# Designing an antibody Fv against NADH dehydrogenase assembly factor 3

The target was bacterial NADH dehydrogenase [ubiquinone] 1 alpha subcomplex assembly factor 3.

Target sequence: MKLHRQVGNLRHNLQSYDELGFVIDGQHYHGGVLLAQDLLLHPWGPTHAGLLDREDFQPLLAAIPEVVLLGTGRRQHLDVTLLRTLRDSGLTVEAMDSAAACRTYGILLAEDRQVAAALLPISA

Starting Fv, numbered sequentially along each chain: VH: EVHLLESGGNLVQPGGSLRLSCAASGFFFDLYNMSWVRQAPGKGLEWVSGVRASDGSTDYADAVKGRFTITRDNSKNTLYLQMNSLRAEDTAIYYCAKELPPLELSALGSWGQGTLVTVSS VL: DIQMTQSPSSLSASVGDRVTITCQASQDISDKLAWYQQKPGKAPELRIYDADSLQTGVPSRFSGSGSGTDFTFTISSLQPEDIATYYCQQADELPYTFGPGTKVDIK

The predicted pose of the binder on its target:
């Protein structure tokens, strides 16, 4: 038995997405998800990007990622006031359509970056 | 809020050199492809050069290839355009532009106000 | 390089009129077409991306349509603040190329 074991960080693998949800670590989740190191929340978020508020992002404050990729559904939805509020709390949030967020998450995760993904489904 | 501020435009003689800078803020600079676009007085828009976020690869319009060099410094959130062997036809307002989605070729979502380069004897 | 054309080169219309501008690409660019508004003395601003997607904050009177080689930009009810030159741009391949522009004025 080894006296010291290196515990790997749990990194959630986002494998695919569809209109209603996401496949993460081999399992399909209907509705929104929040992904970060050692964190997978489902259900997450409101039914529409316009209803997002700062409390939806509270779980990320315990371990601030380098960047939060916000997937706002089929198209980009920018709430400048919300994004500024989140930045004041220490979160750098980049809003984009959910498909773009999924693709960007995969690339940054493969580069071993400290990335979180806050994803609404495309139907949102 | 996305802000792009170009600087370095000046009057220069043909054959001269100039370095443009674009200071970026309000977004995670590392994620986005960046471009330079120019507009000659009274003319339309012409894409000049771009640099990809994914691998730092660069592309140039034929008219500037071999004379202009685009670079980005992610640590300073700054985009540069080194312009050598300038010609009268390079006279234009030069805009810095951020591509809309991360990492992909797409529309130019945000633009600076531009910096004027004049190449005249 | 992909050549972009626009029609008309200029137009004048009354407040409240429906305005239509067309753009053609020299090859199939699928939906990779953007529309920009440039007011006199200002930088261009994105209005439409991916042929028909409205940029955030853009009024709903603006719309786009088309795919392949033929694209249309529409202002459903022209307002005084819409006086500008409008450019299309293909984003399918580098180098990005722009149409020559359409100047829109109020009568």
């Amino acid at each position: 038995m080894k006296l010291h074991r290196q515990v790997g960080n749990l990194r959630h693998n986002l494998q695919s997405y569809d209109e209603l949800g996401f496949v993460i670590d081999g399992q399909h989740y209907h509705g929104g998800v929040l992904l970060a190191q050692d964190l997978l929340l489902h259900p997450w978020g409101p039914t529409h990007a316009g209803l997002l508020d700062r409390e939806d992002f509270q779980p990320l404050l315990a371990a601030i990622p380098e960047v939060v990729l916000l997937g706002t559904g089929r198209r980009q939805h920018l709430d400048v006031t919300l994004l500024r509020t989140l930045r004041d709390s220490g979160l750098t949030v980049e809003a984009m359509d959910s498909a773009a967020a999924c693709r960007t998450y995969g690339i940054l995760l493969a580069e071993d970056r400290q990335v979180a993904a806050a994803l609404l489904p495309i139907s949102a | 809020e996305v802000h792009l501020l170009e600087s370095g435009g000046n009057l220069v003689q043909p054959g001269g050199s100039l370095r443009l800078s674009c200071a970026a803020s309000g977004f995670f600079f590392d994620l986005y492809n960046m471009s330079w676009v120019r507009q000659a007085p009274g003319k339309g828009l012409e894409w000049v050069s771009g640099v990809r976020a994914s691998d730092g690869s660069t592309d140039y319009a034929d008219a500037v290839k071999g004379r202009f060099t685009i670079t980005r410094d992610n640590s300073k959130n700054t985009l540069y355009l080194q312009m050598n062997s300038l010609r009268a036809e390079d006279t234009a307002i030069y805009y810095c532009a951020k591509e809309l989605p991360p990492l992909e070729l797409s529309a130019l979502g945000s633009w600076g106000q531009g910096t004027l380069v004049t190449v005249s004897s | 390089d992909i050549q972009m054309t626009q029609s008309p080169s200029s137009l004048s219309a009354s407040v409240g009129d429906r305005v239509t501008i067309t753009c053609q690409a020299s090859q199939d660019i699928s939906d990779k077409l953007a529309w920009y508004q440039q007011k006199p003395g200002k930088a261009p601003e994105l209005r439409i991306y991916d042929a028909d997607s409205l940029q955030t904050g853009v009024p709903s009177r603006f719309s786009g349509s088309g795919s392949g080689t033929d694209f249309t930009f529409t202002i459903s009810s022209l307002q005084p603040e819409d006086i500008a030159t409008y450019y299309c741009q293909q984003a399918d391949e580098l180098p990005y190329t722009f149409g020559p522009g359409t100047k829109v004025d109020i009568k």

All structures, and all judgments of how a replacement affected binding, were computed rather than measured.

## Trial 1

The first trial put lysine in place of heavy-chain Phe28, a CDR-H1 residue that lay against target Glu66, Val67 and Glu94. The variant was predicted to outperform the starting design and became the template for subsequent replacements. Lys28 kept those contacts and a backbone hydrogen bond to Glu94, reached target Thr92, and formed a salt bridge with Glu66. That attraction probably outweighed repulsion from nearby target Arg113.

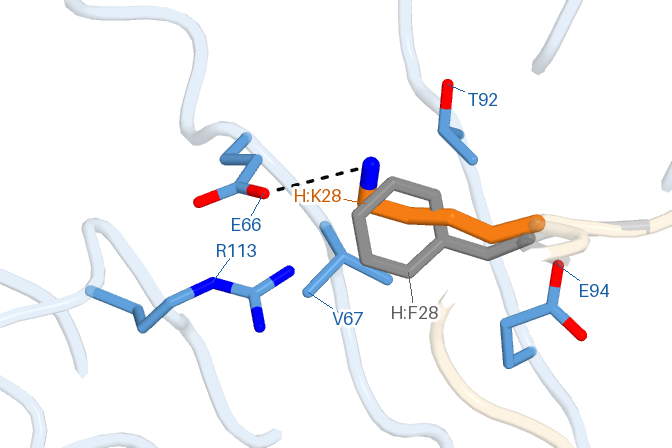
Lysine (orange) in place of heavy-chain Phe28 (gray), with target Glu66, Val67, Thr92, Glu94 and Arg113 (blue). Each close-up shows one of several predicted models, with close polar atoms joined by dashes; a bond that most other predictions lack is treated as absent in the text.

## Trial 2

Glutamate was tried in place of heavy-chain Tyr32, which rested on target Glu94 and hydrogen-bonded to it. With this replacement, predicted engagement was far worse than the template's. No reliable binding orientation emerged, plausibly because the ring was gone and two carboxylates would have faced each other.

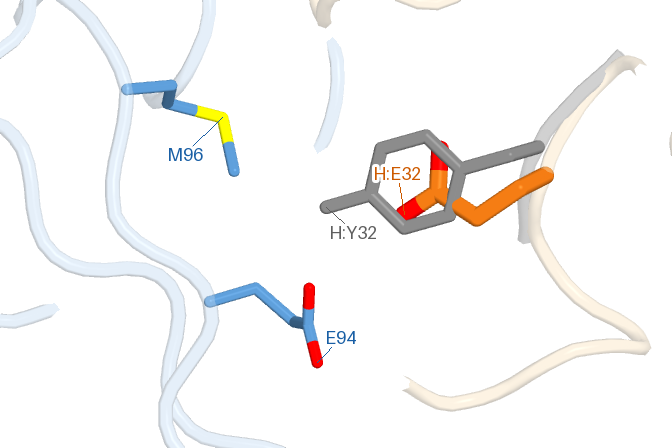
Glutamate in place of heavy-chain Tyr32, overlaid on the template's pose near target Glu94 and Met96.

## Trial 3

Arginine went in place of heavy-chain Phe27, which grazed target Glu94, and tyrosine in place of light-chain Thr56, which touched target Leu78 and hydrogen-bonded to the Gln76 backbone. Computation placed the pair far below the template. The complex was too uncertain to interpret, and either replacement could have been responsible.

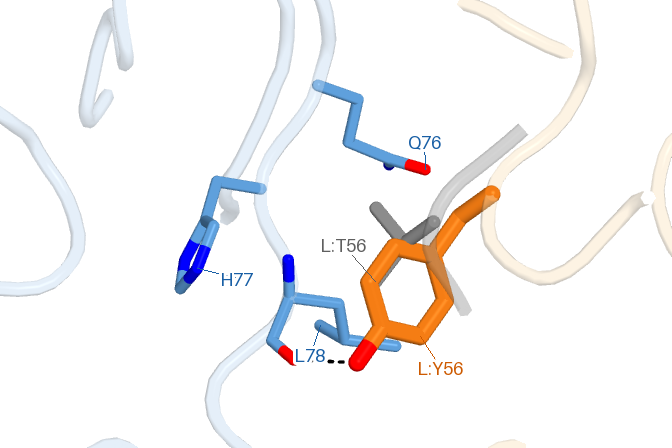
Tyrosine in place of light-chain Thr56, with target Gln76, His77 and Leu78.

## Trial 4

The heavy chain received asparagine in place of Tyr32, a partner of target Glu94, and arginine in place of Leu100, which scarcely reached target Gln76. The replacements sharply reduced predicted affinity relative to the template. No dependable pose resulted. Loss of the tyrosine was a likely contributor, given trial 2, although the arginine may also have mattered.

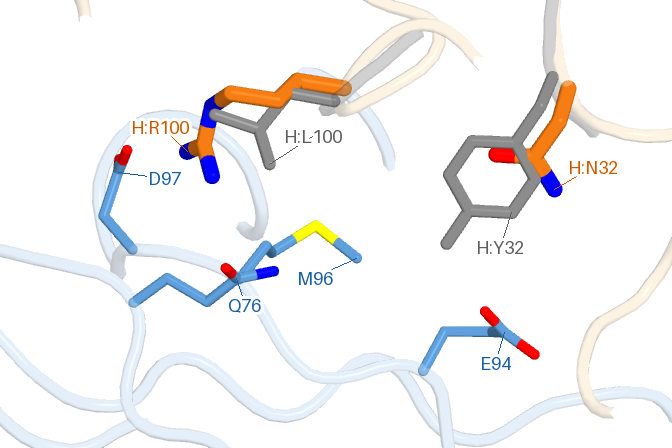
Asparagine and arginine in place of heavy-chain Tyr32 and Leu100, overlaid on the template's pose near target Gln76 and Glu94.

## Trial 5

Glycine went in place of heavy-chain Lys28, which paired with target Glu66, and asparagine in place of light-chain Leu54, which brushed target Arg75. Afterward, the binder was expected to hold the target more loosely than the template did. Gly28 retained only the backbone hydrogen bond to target Glu94, which heavy-chain Leu31 now touched as well. Asn54 remained peripheral, so the missing lysine side chain seemed the likelier cause.

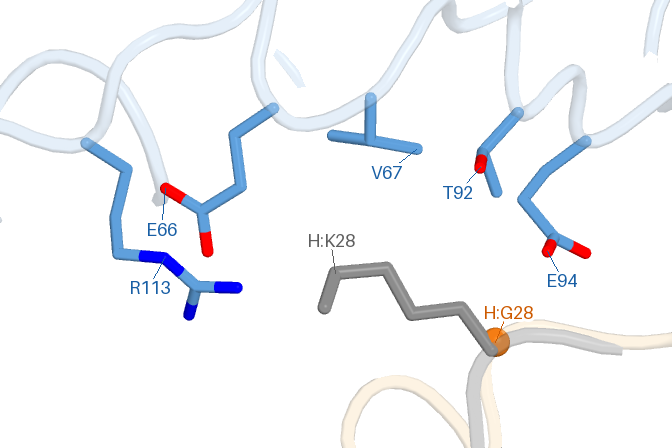
Glycine in place of heavy-chain Lys28, with target Glu66, Val67, Thr92 and Glu94.

## Trial 6

The heavy chain took tyrosine in place of Lys28, the partner of target Glu66, and phenylalanine in place of Leu31, which lay against target Val67 and Leu108. The modelled interaction suffered greatly compared with the template's. No clear arrangement was found; the lost charge, crowding by the rings, or both may have been responsible.

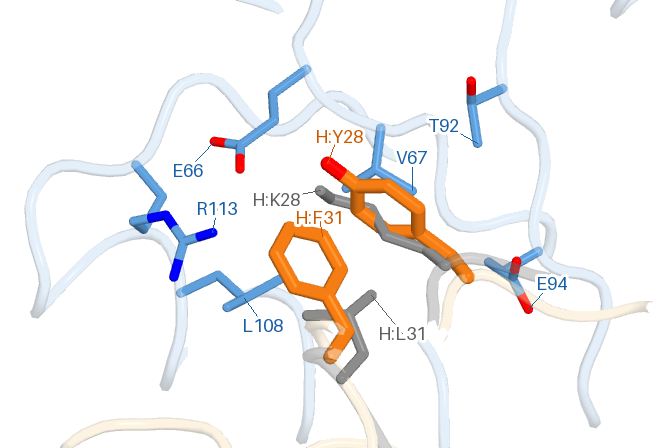
Tyrosine and phenylalanine in place of heavy-chain Lys28 and Leu31, with target Glu66, Val67 and Leu108.

## Trial 7

Proline went in place of heavy-chain Leu31, beside target Val67 and Leu108, and arginine in place of heavy-chain Pro102, a CDR-H3 residue seated on target Met96 and Thr104. The variant was predicted to underperform the template by a wide margin. Its position was unresolved. Proline could have distorted CDR-H1, while arginine would have brought charge and bulk to a largely nonpolar contact.

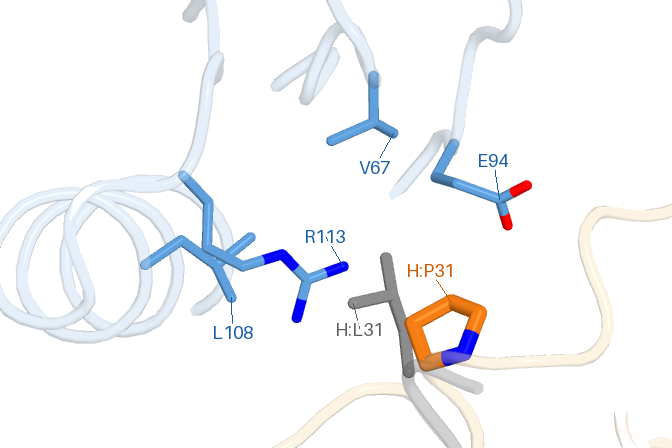
Proline in place of heavy-chain Leu31, overlaid on the template's pose near target Val67 and Leu108.

## Trial 8

Glutamine alone was tried in place of heavy-chain Leu31, the neighbor of target Val67 and Leu108. With glutamine there, the target was predicted to be engaged far worse than by the template. No trustworthy complex emerged, suggesting that a polar amide suited this hydrophobic patch poorly.

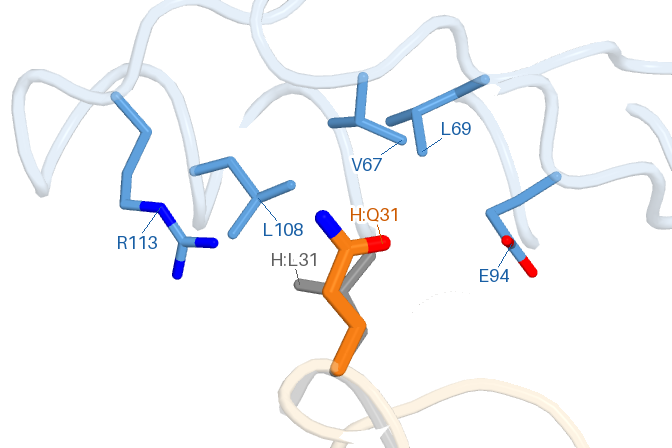
Glutamine in place of heavy-chain Leu31, overlaid on the template's pose near target Val67, Leu69 and Leu108.

## Trial 9

The heavy chain received proline in place of Phe27, at the edge of target Glu94, and glutamate in place of Pro102, on target Met96 and Thr104. The calculation ranked this pair far below the template. The binding mode was uncertain. Burying a carboxylate against methionine may have been costly, but the new proline could also have bent CDR-H1.

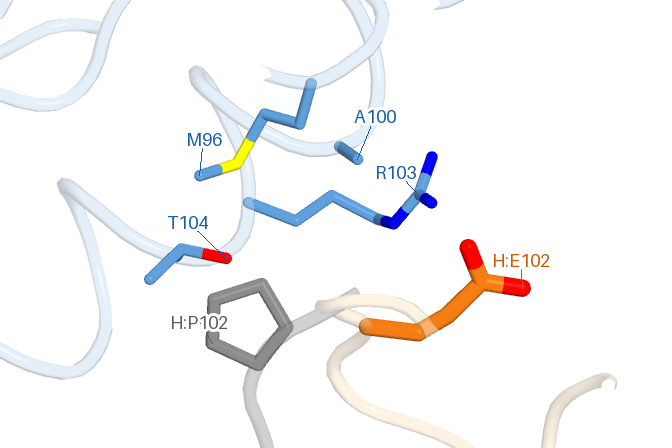
Glutamate in place of heavy-chain Pro102, overlaid on the template's pose near target Met96 and Thr104.

## Trial 10

Phenylalanine went in place of heavy-chain Leu31, which touched target Val67 and Leu108, and leucine in place of light-chain Thr56, which contacted target Gln76 and Leu78. Together they lowered predicted affinity far below the template's. No reliable pose was obtained. Phe31, shared with trial 6, may have been too bulky, though neither trial isolated it.

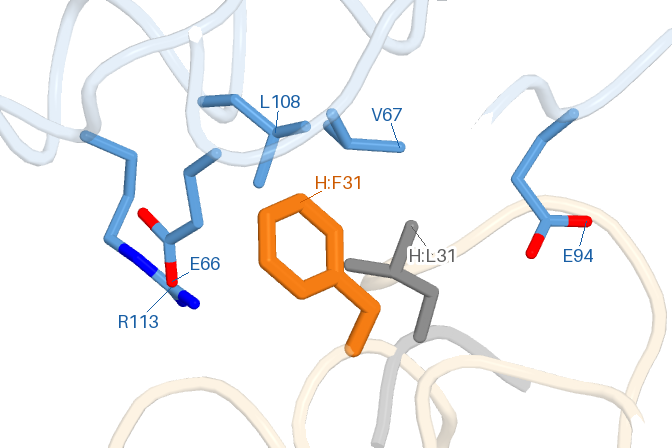
Phenylalanine in place of heavy-chain Leu31, with target Val67, Glu94 and Leu108.

## Trial 11

Glutamate was tried in place of heavy-chain Asp30, which formed a salt bridge with target Arg113 near the like-charged target Glu66. After this replacement, the modelled grip was looser than the template's. Glu30 lost the bridge but stayed near Glu66, while heavy-chain Lys28 lost its own bridge and its contact with target Thr92. One extra methylene apparently upset both charge pairs.

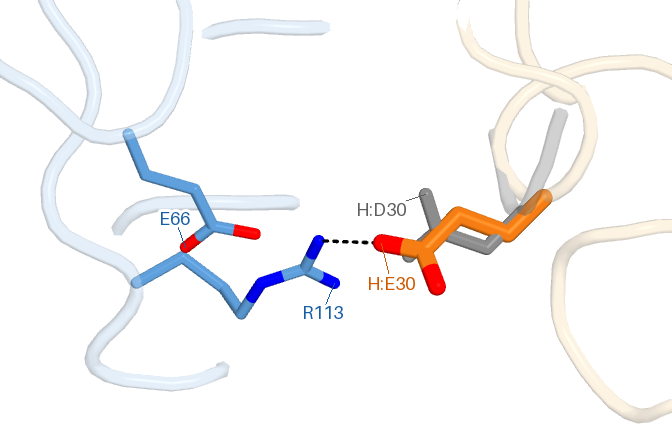
Glutamate in place of heavy-chain Asp30, with target Glu66 and Arg113.

## Trial 12

The heavy chain took lysine in place of Tyr32, hydrogen-bonded to target Glu94, and phenylalanine in place of Leu103, nestled against target Ile107 and Leu108. Relative to the template, the predicted interaction suffered severely. The complex was poorly defined. A complementary charge may have been no substitute for the tyrosine ring, or the phenylalanine may have crowded the target helix.

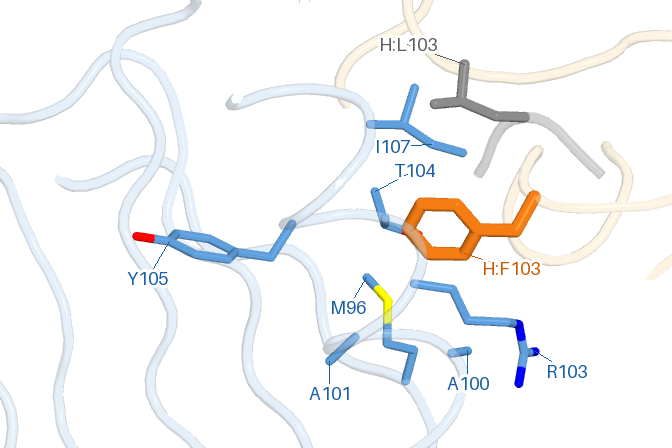
Phenylalanine in place of heavy-chain Leu103, overlaid on the template's pose near target Thr104 and Ile107.

## Trial 13

Isoleucine went in place of heavy-chain Leu31, beside target Val67 and Leu108, and arginine in place of heavy-chain Ser54, a CDR-H2 residue without a persistent target contact. The variant was predicted to outperform the template, and both replacements were carried forward. Ile31 touched only Leu108, while Arg54 lay against target Ile107 and formed a salt bridge with target Glu111. The arginine's reach offered a plausible explanation, but the two contributions were not separated.

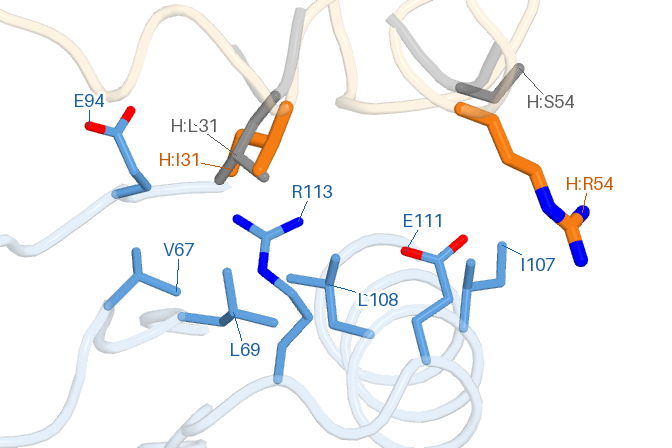
Isoleucine and arginine in place of heavy-chain Leu31 and Ser54, with target Ile107, Leu108 and Glu111.

## Trial 14

Alanine was tried in place of heavy-chain Pro102, which rested on target Met96 and Thr104. With alanine present, computed engagement was far worse than the template's. Ala102 made no consistent target contact, suggesting that the proline ring supplied packing and perhaps held CDR-H3 in shape.

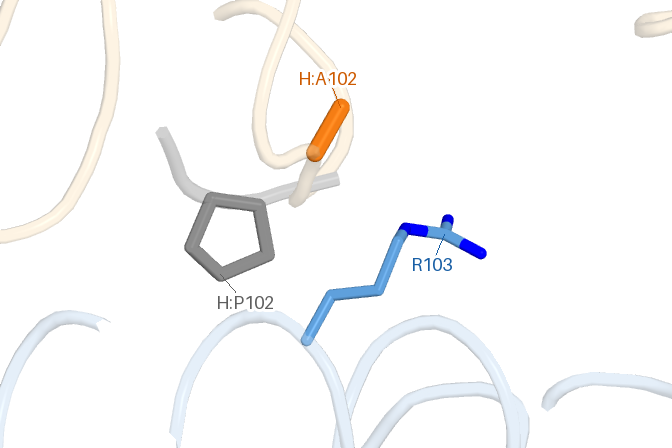
Alanine in place of heavy-chain Pro102 near target Arg103, with the template overlaid on the variant's pose.

## Trial 15

Isoleucine was tried in place of heavy-chain Pro101, which touched target Ala100. Computation placed the variant above the template, which it then replaced. Ile101 still touched Ala100, and light-chain Asp52 gained a backbone hydrogen bond to target Arg75. However, heavy-chain Ile31, Leu103 and Glu104 lost packing against target Leu108, Thr104 and Arg103, respectively. These mixed changes did not clearly explain the gain.

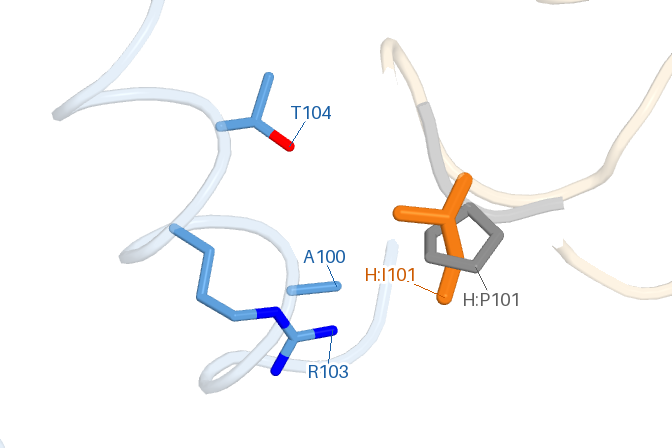
Isoleucine in place of heavy-chain Pro101, with target Ala100, Arg103 and Thr104.

## Trial 16

Valine was tried in place of light-chain Thr56 in CDR-L2, which touched target Leu78 and now hydrogen-bonded to the backbones of both Gln76 and Leu78. The replacement was roughly neutral for predicted affinity, and the template kept threonine. Val56 lay against both residues without those bonds, and light-chain Tyr49 lost its hydrogen bond to Gln76. Packing by a similarly shaped side chain may have compensated.

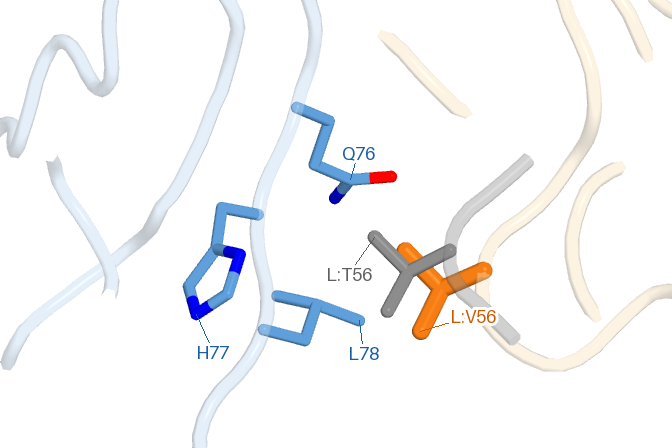
Valine in place of light-chain Thr56, with target Gln76, His77 and Leu78.

## Trial 17

Proline was tried in place of heavy-chain Asp30, the salt-bridge partner of target Arg113. Afterward, the binder was expected to hold on far more loosely than the template. Pro30 had no lasting target contact, heavy-chain Lys28 no longer lay near Arg113, and light-chain Asp52 lost its bond to target Arg75. Backbone strain may have compounded the loss of the bridge.

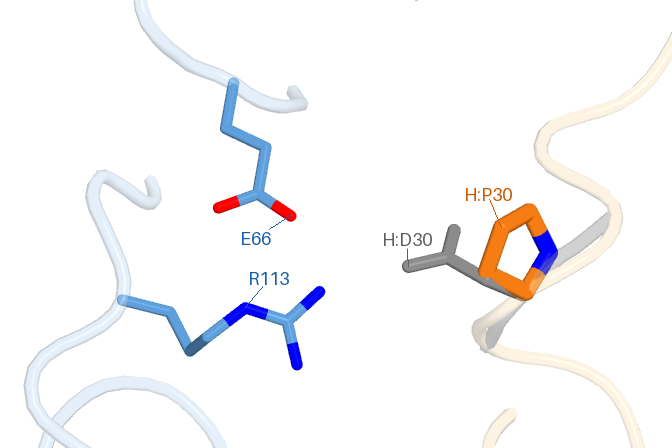
Proline in place of heavy-chain Asp30, with target Glu66 and Arg113.

## What the target wants from a binder

The best design came from trial 15 and was predicted to bind far better than the start, through a confidently modelled interface. Its heavy chain carried lysine in place of Phe28, isoleucine in place of Leu31, arginine in place of Ser54 and isoleucine in place of Pro101.

Final Fv: VH: EVHLLESGGNLVQPGGSLRLSCAASGFKFDIYNMSWVRQAPGKGLEWVSGVRARDGSTDYADAVKGRFTITRDNSKNTLYLQMNSLRAEDTAIYYCAKELIPLELSALGSWGQGTLVTVSS VL: DIQMTQSPSSLSASVGDRVTITCQASQDISDKLAWYQQKPGKAPELRIYDADSLQTGVPSRFSGSGSGTDFTFTISSLQPEDIATYYCQQADELPYTFGPGTKVDIK

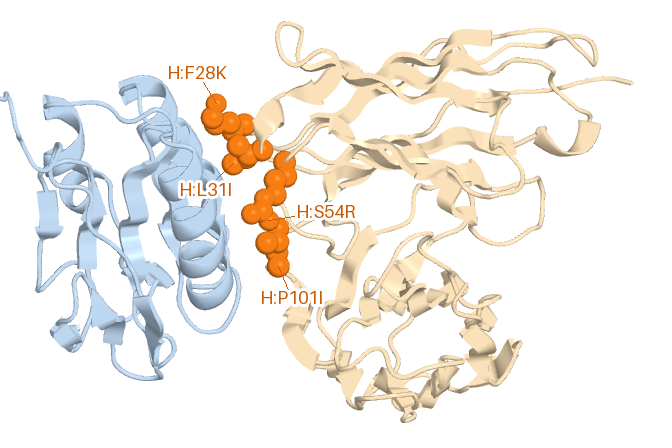
The final complex, with the target pale blue, the binder pale orange and the replaced side chains as orange spheres.

In heavy-chain CDR-H1, the predictions favored Lys28 facing target Glu66, the short acid Asp30 facing target Arg113, Tyr32 on target Glu94, and a branched aliphatic residue at 31. In CDR-H3, they favored Ile101 on target Ala100 and Pro102 on target Met96 and Thr104. Heavy-chain Leu103 covered target Ile107 and Leu108, and heavy-chain Glu104, never varied, paired with target Arg103. Heavy-chain Arg54 also touched Ile107, although its bridge to target Glu111 was absent from the final model. Light-chain position 56 accepted either small branched residue, threonine or valine.

The predictions disfavored lengthening or removing the acid at heavy-chain position 30, placing a polar amide at 31, and giving up Tyr32 or Pro102. Aromatic rings at heavy-chain 31 and 103 or light-chain 56 were also suspect, though tested only alongside other replacements.